Side-chain requirements of an antibody Fv directed against RsfS

A protein surface that mixes nonpolar and charged groups asks a binder to shield the former from water without leaving the latter buried and unpaired. The site considered here, on the ribosomal silencing factor RsfS from Eubacteriales, posed this problem across helices, strands and loops. All structures and binding changes described below were predicted by computation, and none was observed experimentally.

The target sequence was: MEISERAKRIAEILDNKKAQDIVILKVADMTIISDYFVVASAPNVSHVQTLAEEVQLKLREEEGASPIRTEGEREGRWVVIDYGDVLVHIFHKEERGFYQLERLWKVEGNFYDYSAEHKEQ

The starting antibody Fv was: VH: QVQLVQSGAEVKKPGASVKVSCKASGYTSFFQIDHWVRQAPGQGLEWMGRILLPIGLTKYAPRLQDRVTMTRDTSTSTVYMELSSLRSEDTAVYYCARDTPMFIAFGYWGQGTTVTVSS VL: DVVMTQSPLSLPVTLGQPASISCKSSQSLKKSKGNTLRNWFQQRPGQSPRRLIYESSSRDSGVPDRFSGSGSGTDFTLKISRVEAEDVGVYYCMQASRQDETFGQGTRLEIK

This is the structural model for those sequences.
Amino acid sequence: MEISERAKRIAEILDNKKAQDIVILKVADMTIISDYFVVASAPNVSHVQTLAEEVQLKLREEEGASPIRTEGEREGRWVVIDYGDVLVHIFHKEERGFYQLERLWKVEGNFYDYSAEHKEQ
Amino acid sequence: QVQLVQSGAEVKKPGASVKVSCKASGYTSFFQIDHWVRQAPGQGLEWMGRILLPIGLTKYAPRLQDRVTMTRDTSTSTVYMELSSLRSEDTAVYYCARDTPMFIAFGYWGQGTTVTVSS
Amino acid sequence: DVVMTQSPLSLPVTLGQPASISCKSSQSLKKSKGNTLRNWFQQRPGQSPRRLIYESSSRDSGVPDRFSGSGSGTDFTLKISRVEAEDVGVYYCMQASRQDETFGQGTRLEIK
């Protein structure tokens, strides 16, 4: 599976800030909404908000990129950050288990388990 | 089958706002893409925007993005389109539409809502 | 910005004769769901639009087999092999992109 450099970088930023269960889905052949989903979770609202802020800060600093739209930052339960080519989903752990976003979007050959492939301590 | 039922006709003055509802019934999946499309008298179809359900992520046509707002109420299976700062050229029939399963565009259409903007 | 250009805009046809409607996009579609980006809609007088063709050539449920879609690149076509009285209406091509979704201007089909 080819993965865009931006999708990889977002996953790395999330991993550096200790996001959990980071996955990348290639969805370009399934929908016009985006080319990739990057999905992660965190155990509490404050951590979700920090992850969302860090992704936006780093992409602004490194690429001059601002999101087209964001949703859910205030609540910190399910944050969506829309960069056009990549749609970032940052869940509170409870919402990750409840919605199971990847159940709808995962097909053969479009899934990369970033956290599994980048295991640490 | 999905059915989309829209709110009734509206008459508004220039400068006002209008909010049109679209209620879905029948088969629904957890993730849906709903659109709004309008048609001025004697004119073609103009896409206004879409909303990804249930999260509420929107994308609006650039010509309208400063005046249009799309929202949802998942508990009632209803999507709303609000257009502010109305002008006479906003007189149109407003349609909601929903993608069929597998996100194939515009498979289901509402009956249309006539909005008339006059002095 | 993608511009969708239909031709002809007015199409008078004799009952039982074929009809063809052309649609051209100003830009070639990027690969992602190329076939799903090419749709045809029919709007009968006084009715909501309805989908006829999706993914360039797939007929929607209940659409007669006298309707067919084809095309590649920037060009795509709707054909009606034998026009019937119920086919009167306006036909729209449509292209979707991540930025917006764009309809053609419409082609009014009338019986001569």

Binder residues are marked HC (heavy chain) or LC (light chain), and numbering is sequential along each chain. Each trial mutated the working design, meaning the best variant up to that point, and was compared with it.

The first trial, HC F31I in CDR-H1, gave a binder predicted to be looser than the starting design. Neither Fv could be placed reliably on the target, so no contact could account for the result, and phenylalanine was retained.

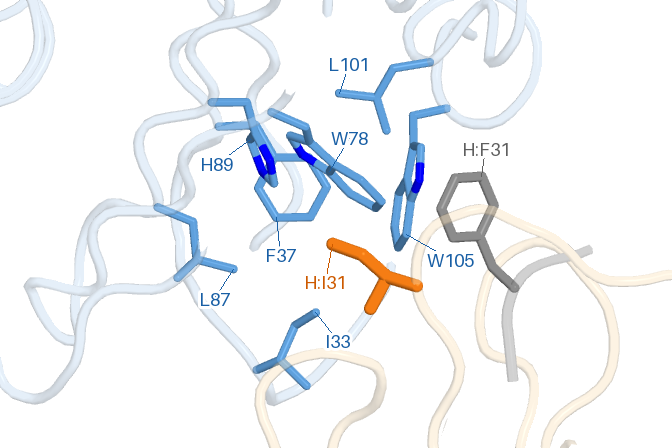
HC F31I is shown with target residues including W78, L101 and W105, with the old side chain in gray, the new one in orange and the target residues in blue. The close-ups each come from a single predicted structure, whose polar contacts are dashed; a bond that most other predictions lack is treated as absent in the text.

With HC R50K in CDR-H2, binding was expected to decrease. Lysine preserved the positive charge while giving up the guanidinium group, but the binding geometry remained too uncertain to interpret, and arginine stayed.

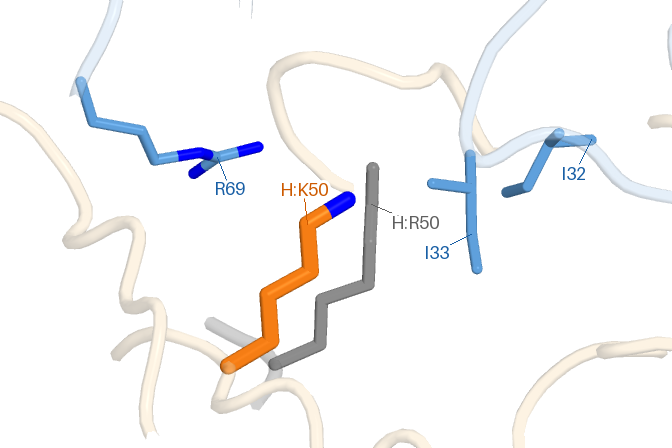
HC R50K is shown with target I32, I33 and R69.

The predicted affinity conferred by LC A96M in CDR-L3 exceeded that of the starting design. The Fv now adopted a well-defined position, with the methionine against target I32. The longer nonpolar side chain plausibly anchored a loop that alanine could scarcely reach. This variant became the working design.

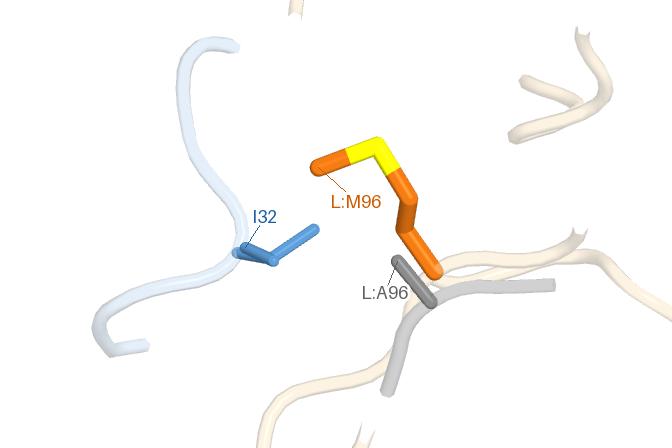
LC A96M is shown with target I32.

Combining LC K31F in CDR-L1 with LC S97M in CDR-L3 gave a binder modelled as far looser. The lysine had lightly brushed target A28, T31, I32, S34 and D35, and the serine had just reached target I32. With both replaced, the Fv could no longer be placed with confidence. Crowding, or loss of a positive charge near target D35, may have been responsible, but the effects were not separable. Both mutations were discarded.

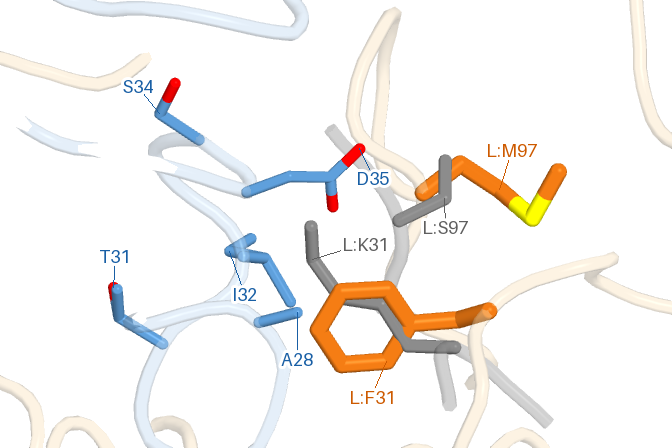
LC K31F and LC S97M are shown with target A28, T31, I32, S34 and D35.

After HC F30K in CDR-H1, binding was expected to increase. The phenylalanine had rested against target Y99; lysine kept that contact and added a hydrogen bond to the backbone of target F98. A hydrocarbon stem ending in an amine apparently suited both roles. HC P54 also gained contact with target Y99, and HC I55 with target E71. The mutation was carried forward.

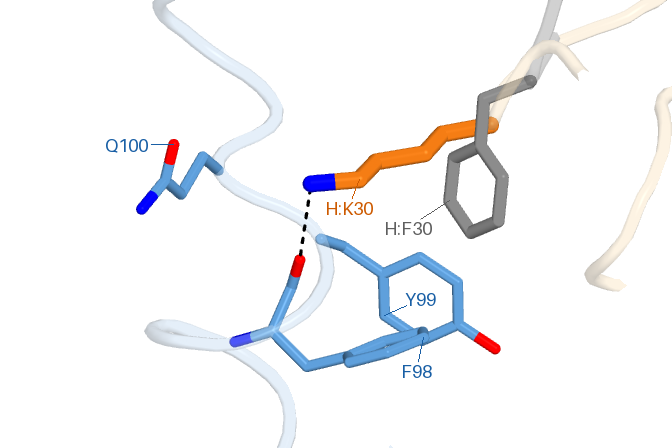
HC F30K is shown with target F98, Y99 and Q100.

The computed affinity of HC G56I in CDR-H2 fell far below that of the working design. Glycine had only grazed target E71, and isoleucine did no more than graze target R69 and E71, while neighbouring HC I55 lost its packing against E71. A branched side chain may have distorted a loop shape that depended on the backbone freedom of glycine, which was retained.

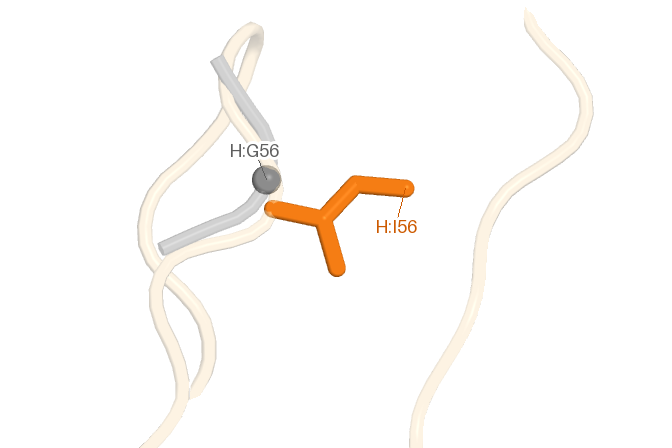
HC G56I is shown with no target residue near enough to be drawn.

The pairing of HC P54I in CDR-H2 with LC R98G in CDR-L3 was predicted to bind far more loosely. The proline had lain against target W78 and Y99. The arginine had contacted target I33 and G84, formed a salt bridge with D35 and hydrogen-bonded to the G84 backbone. The variant had no dependable placement and was dropped. Loss of either the rigid ring or the charge pair could have explained this.

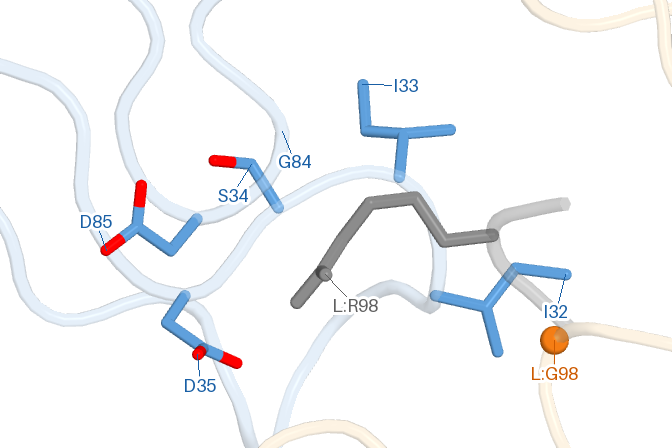
LC R98G is shown with target residues including I33, D35, G84 and D85.

With HC F31Y, binding was expected to weaken. Phenylalanine had sat among target W78, L101, L104 and W105, and tyrosine kept these contacts except for W105. Its hydroxyl was probably costly to bury in such nonpolar surroundings, and the working design was unchanged.

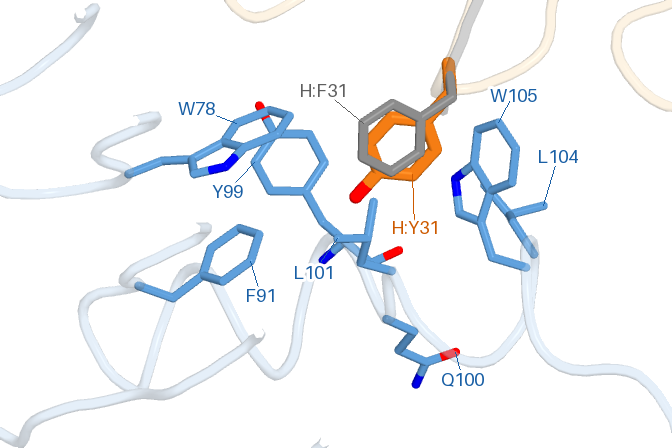
HC F31Y is shown with target residues including W78, L101, L104 and W105.

HC F31I was then tried in the presence of LC M96 and HC K30, and its predicted affinity surpassed that of the working design. Isoleucine kept target W78, L101 and L104 and exchanged W105 for Y99. Losing W105 was therefore unlikely to be the whole explanation for the tyrosine result, and a compact, wholly nonpolar side chain seemed to fit best. The mutation was kept. Its opposite outcome in the first trial suggested that its value depended on the surrounding interface.

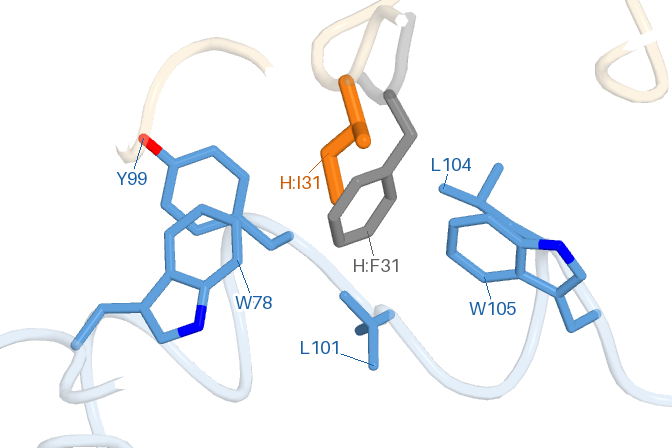
HC F31I is shown with target W78, Y99, L101, L104 and W105.

HC M102R in CDR-H3 gave a binder modelled as tighter, and it was adopted. Methionine had made no persistent contact, and arginine only skimmed target M30. Elsewhere, LC R98 gained contact with target D85 and lost it with target I33. These changes did not clearly explain the improvement.

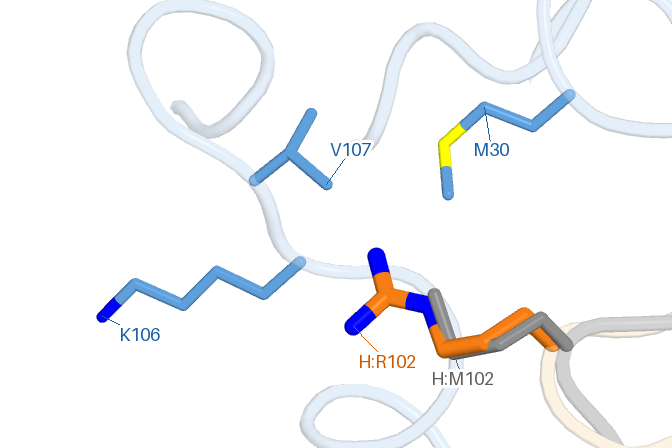
HC M102R is shown with target M30, K106 and V107.

After LC E101T in CDR-L3, binding was expected to stay about level. Glutamate had leaned on target I32, whereas threonine made no lasting contact, and LC R98 recovered its contact with target I33. The changes may have offset each other, or the glutamate may have contributed little. The working design kept LC E101.

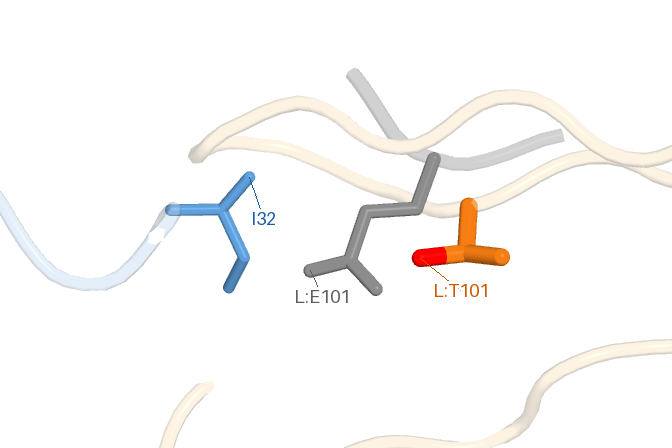
LC E101T is shown with target I32.

The predicted affinity conferred by HC L52M in CDR-H2 together with LC L37F in CDR-L1 exceeded that of the working design. The methionine settled against target I33, which leucine had scarcely reached. The phenylalanine extended a contact with target I32 across D29, M30 and T31, although HC L57 lost its contact with target D82. Fuller coverage of this target loop was a plausible cause, but neither mutation could be credited alone. Both were carried forward.

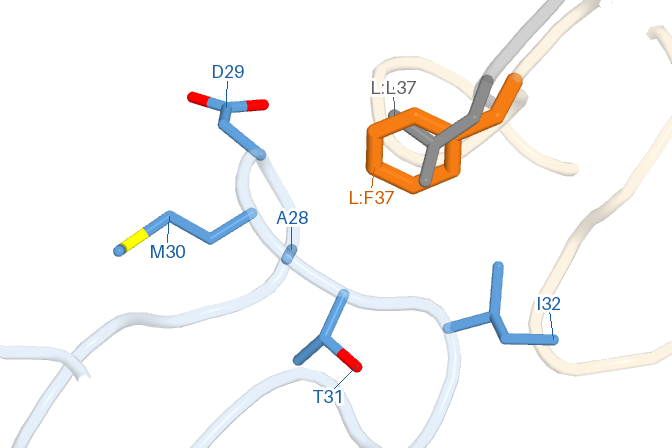
LC L37F is shown with target A28, D29, M30, T31 and I32.

HC P54V with HC I55W gave a binder predicted to be far looser. Valine kept target W78 but lost Y99, and tryptophan kept target W78 and V80 but lost E71. HC K30 also lost its hydrogen bond to target F98, and HC L57 parted from target V80 and L87. Removing the proline, adding bulk, or both may have displaced CDR-H2 and its neighbours. Neither mutation was kept.

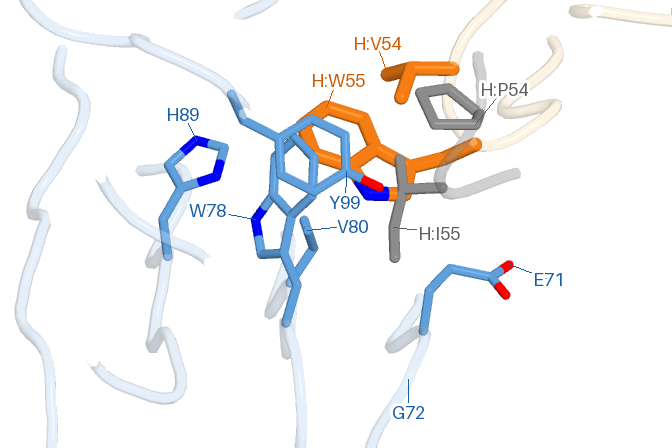
HC P54V and HC I55W are shown with target residues including E71, W78, V80 and Y99.

With HC G56Q and LC F37R, binding was expected to decrease. Glutamine made only glancing contact with target R69 and E71. Arginine retained target D29 and I32 and hydrogen-bonded to the D29 backbone, but gave up M30 and T31. LC R98 gained a hydrogen bond to the backbone of target G84, while HC M52 lost target I33, and HC I55 and HC L57 both lost target E71. The new hydrogen bonds apparently did not repay the lost packing, and the pair was discarded.

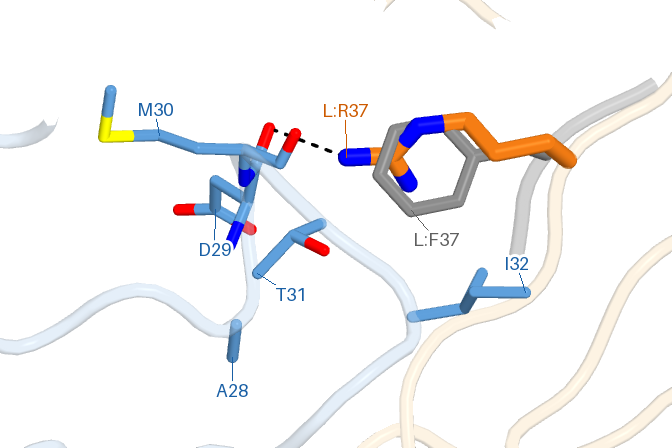
LC F37R is shown with target A28, D29, M30, T31 and I32.

The computed affinity of HC R50I trailed that of the working design. Arginine had lain at the fringe of target I32 and I33. Isoleucine pressed against target I32, and HC I33 gained contact with target W105, but HC M52 lost target I33. Since lysine had also fared worse, arginine may have supported its neighbours through shape as well as charge, although the contacts did not settle this. It was retained.

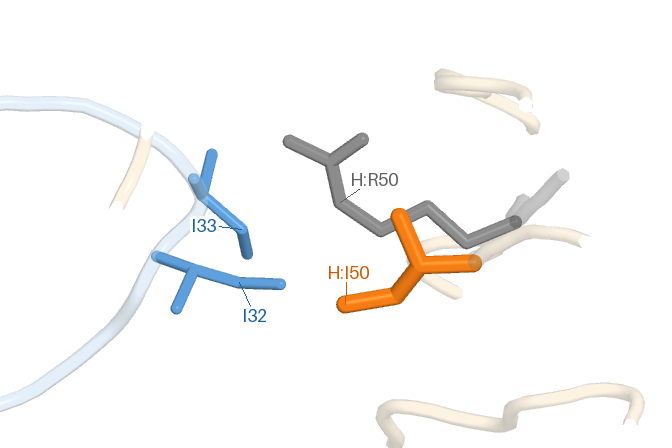
HC R50I is shown with target I32 and I33.

The best design overall carried HC F30K, F31I, L52M and M102R, together with LC L37F and A96M. It was predicted to bind far better than the starting design, through a confidently modelled interface.

Its sequence was: VH: QVQLVQSGAEVKKPGASVKVSCKASGYTSKIQIDHWVRQAPGQGLEWMGRIMLPIGLTKYAPRLQDRVTMTRDTSTSTVYMELSSLRSEDTAVYYCARDTPRFIAFGYWGQGTTVTVSS VL: DVVMTQSPLSLPVTLGQPASISCKSSQSLKKSKGNTFRNWFQQRPGQSPRRLIYESSSRDSGVPDRFSGSGSGTDFTLKISRVEAEDVGVYYCMQMSRQDETFGQGTRLEIK

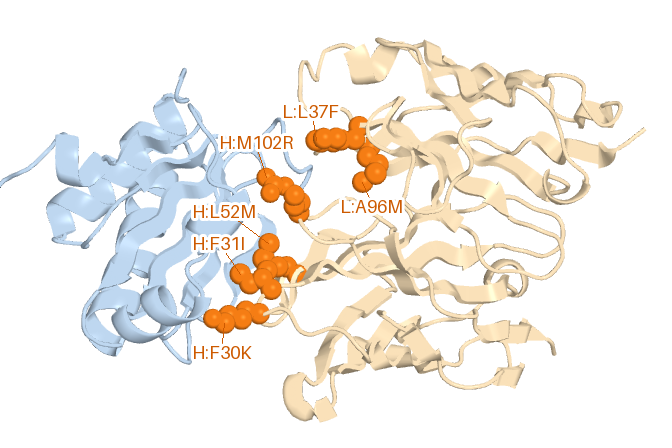
The final complex is shown with the target in pale blue, the binder in pale orange and the side chains that differ from the start as orange spheres.

Taken together, the predictions favoured nonpolar coverage of two regions of RsfS. The target loop from D29 to I33 was best served by an aromatic ring at LC 37 and methionines at LC 96 and HC 52. The patch around target W78, Y99, L101, L104 and W105 was met by compact HC I31, rigid HC P54 and aromatic HC F103, while aliphatic HC I55 and HC L57 covered the adjoining strands. Polar contacts complemented this packing: HC K30 with the target F98 backbone, HC T58 with target R69, and LC R98 with target D35. The predictions also favoured glycine at HC 56 and arginine at HC 50 and HC 102, despite their sparse contacts. They disfavoured a hydroxyl at HC 31 and branching at HC 56 and, on the evidence of paired mutations only, replacement of HC P54, LC F37 or LC R98 and added bulk at HC 55, LC 31 or LC 97.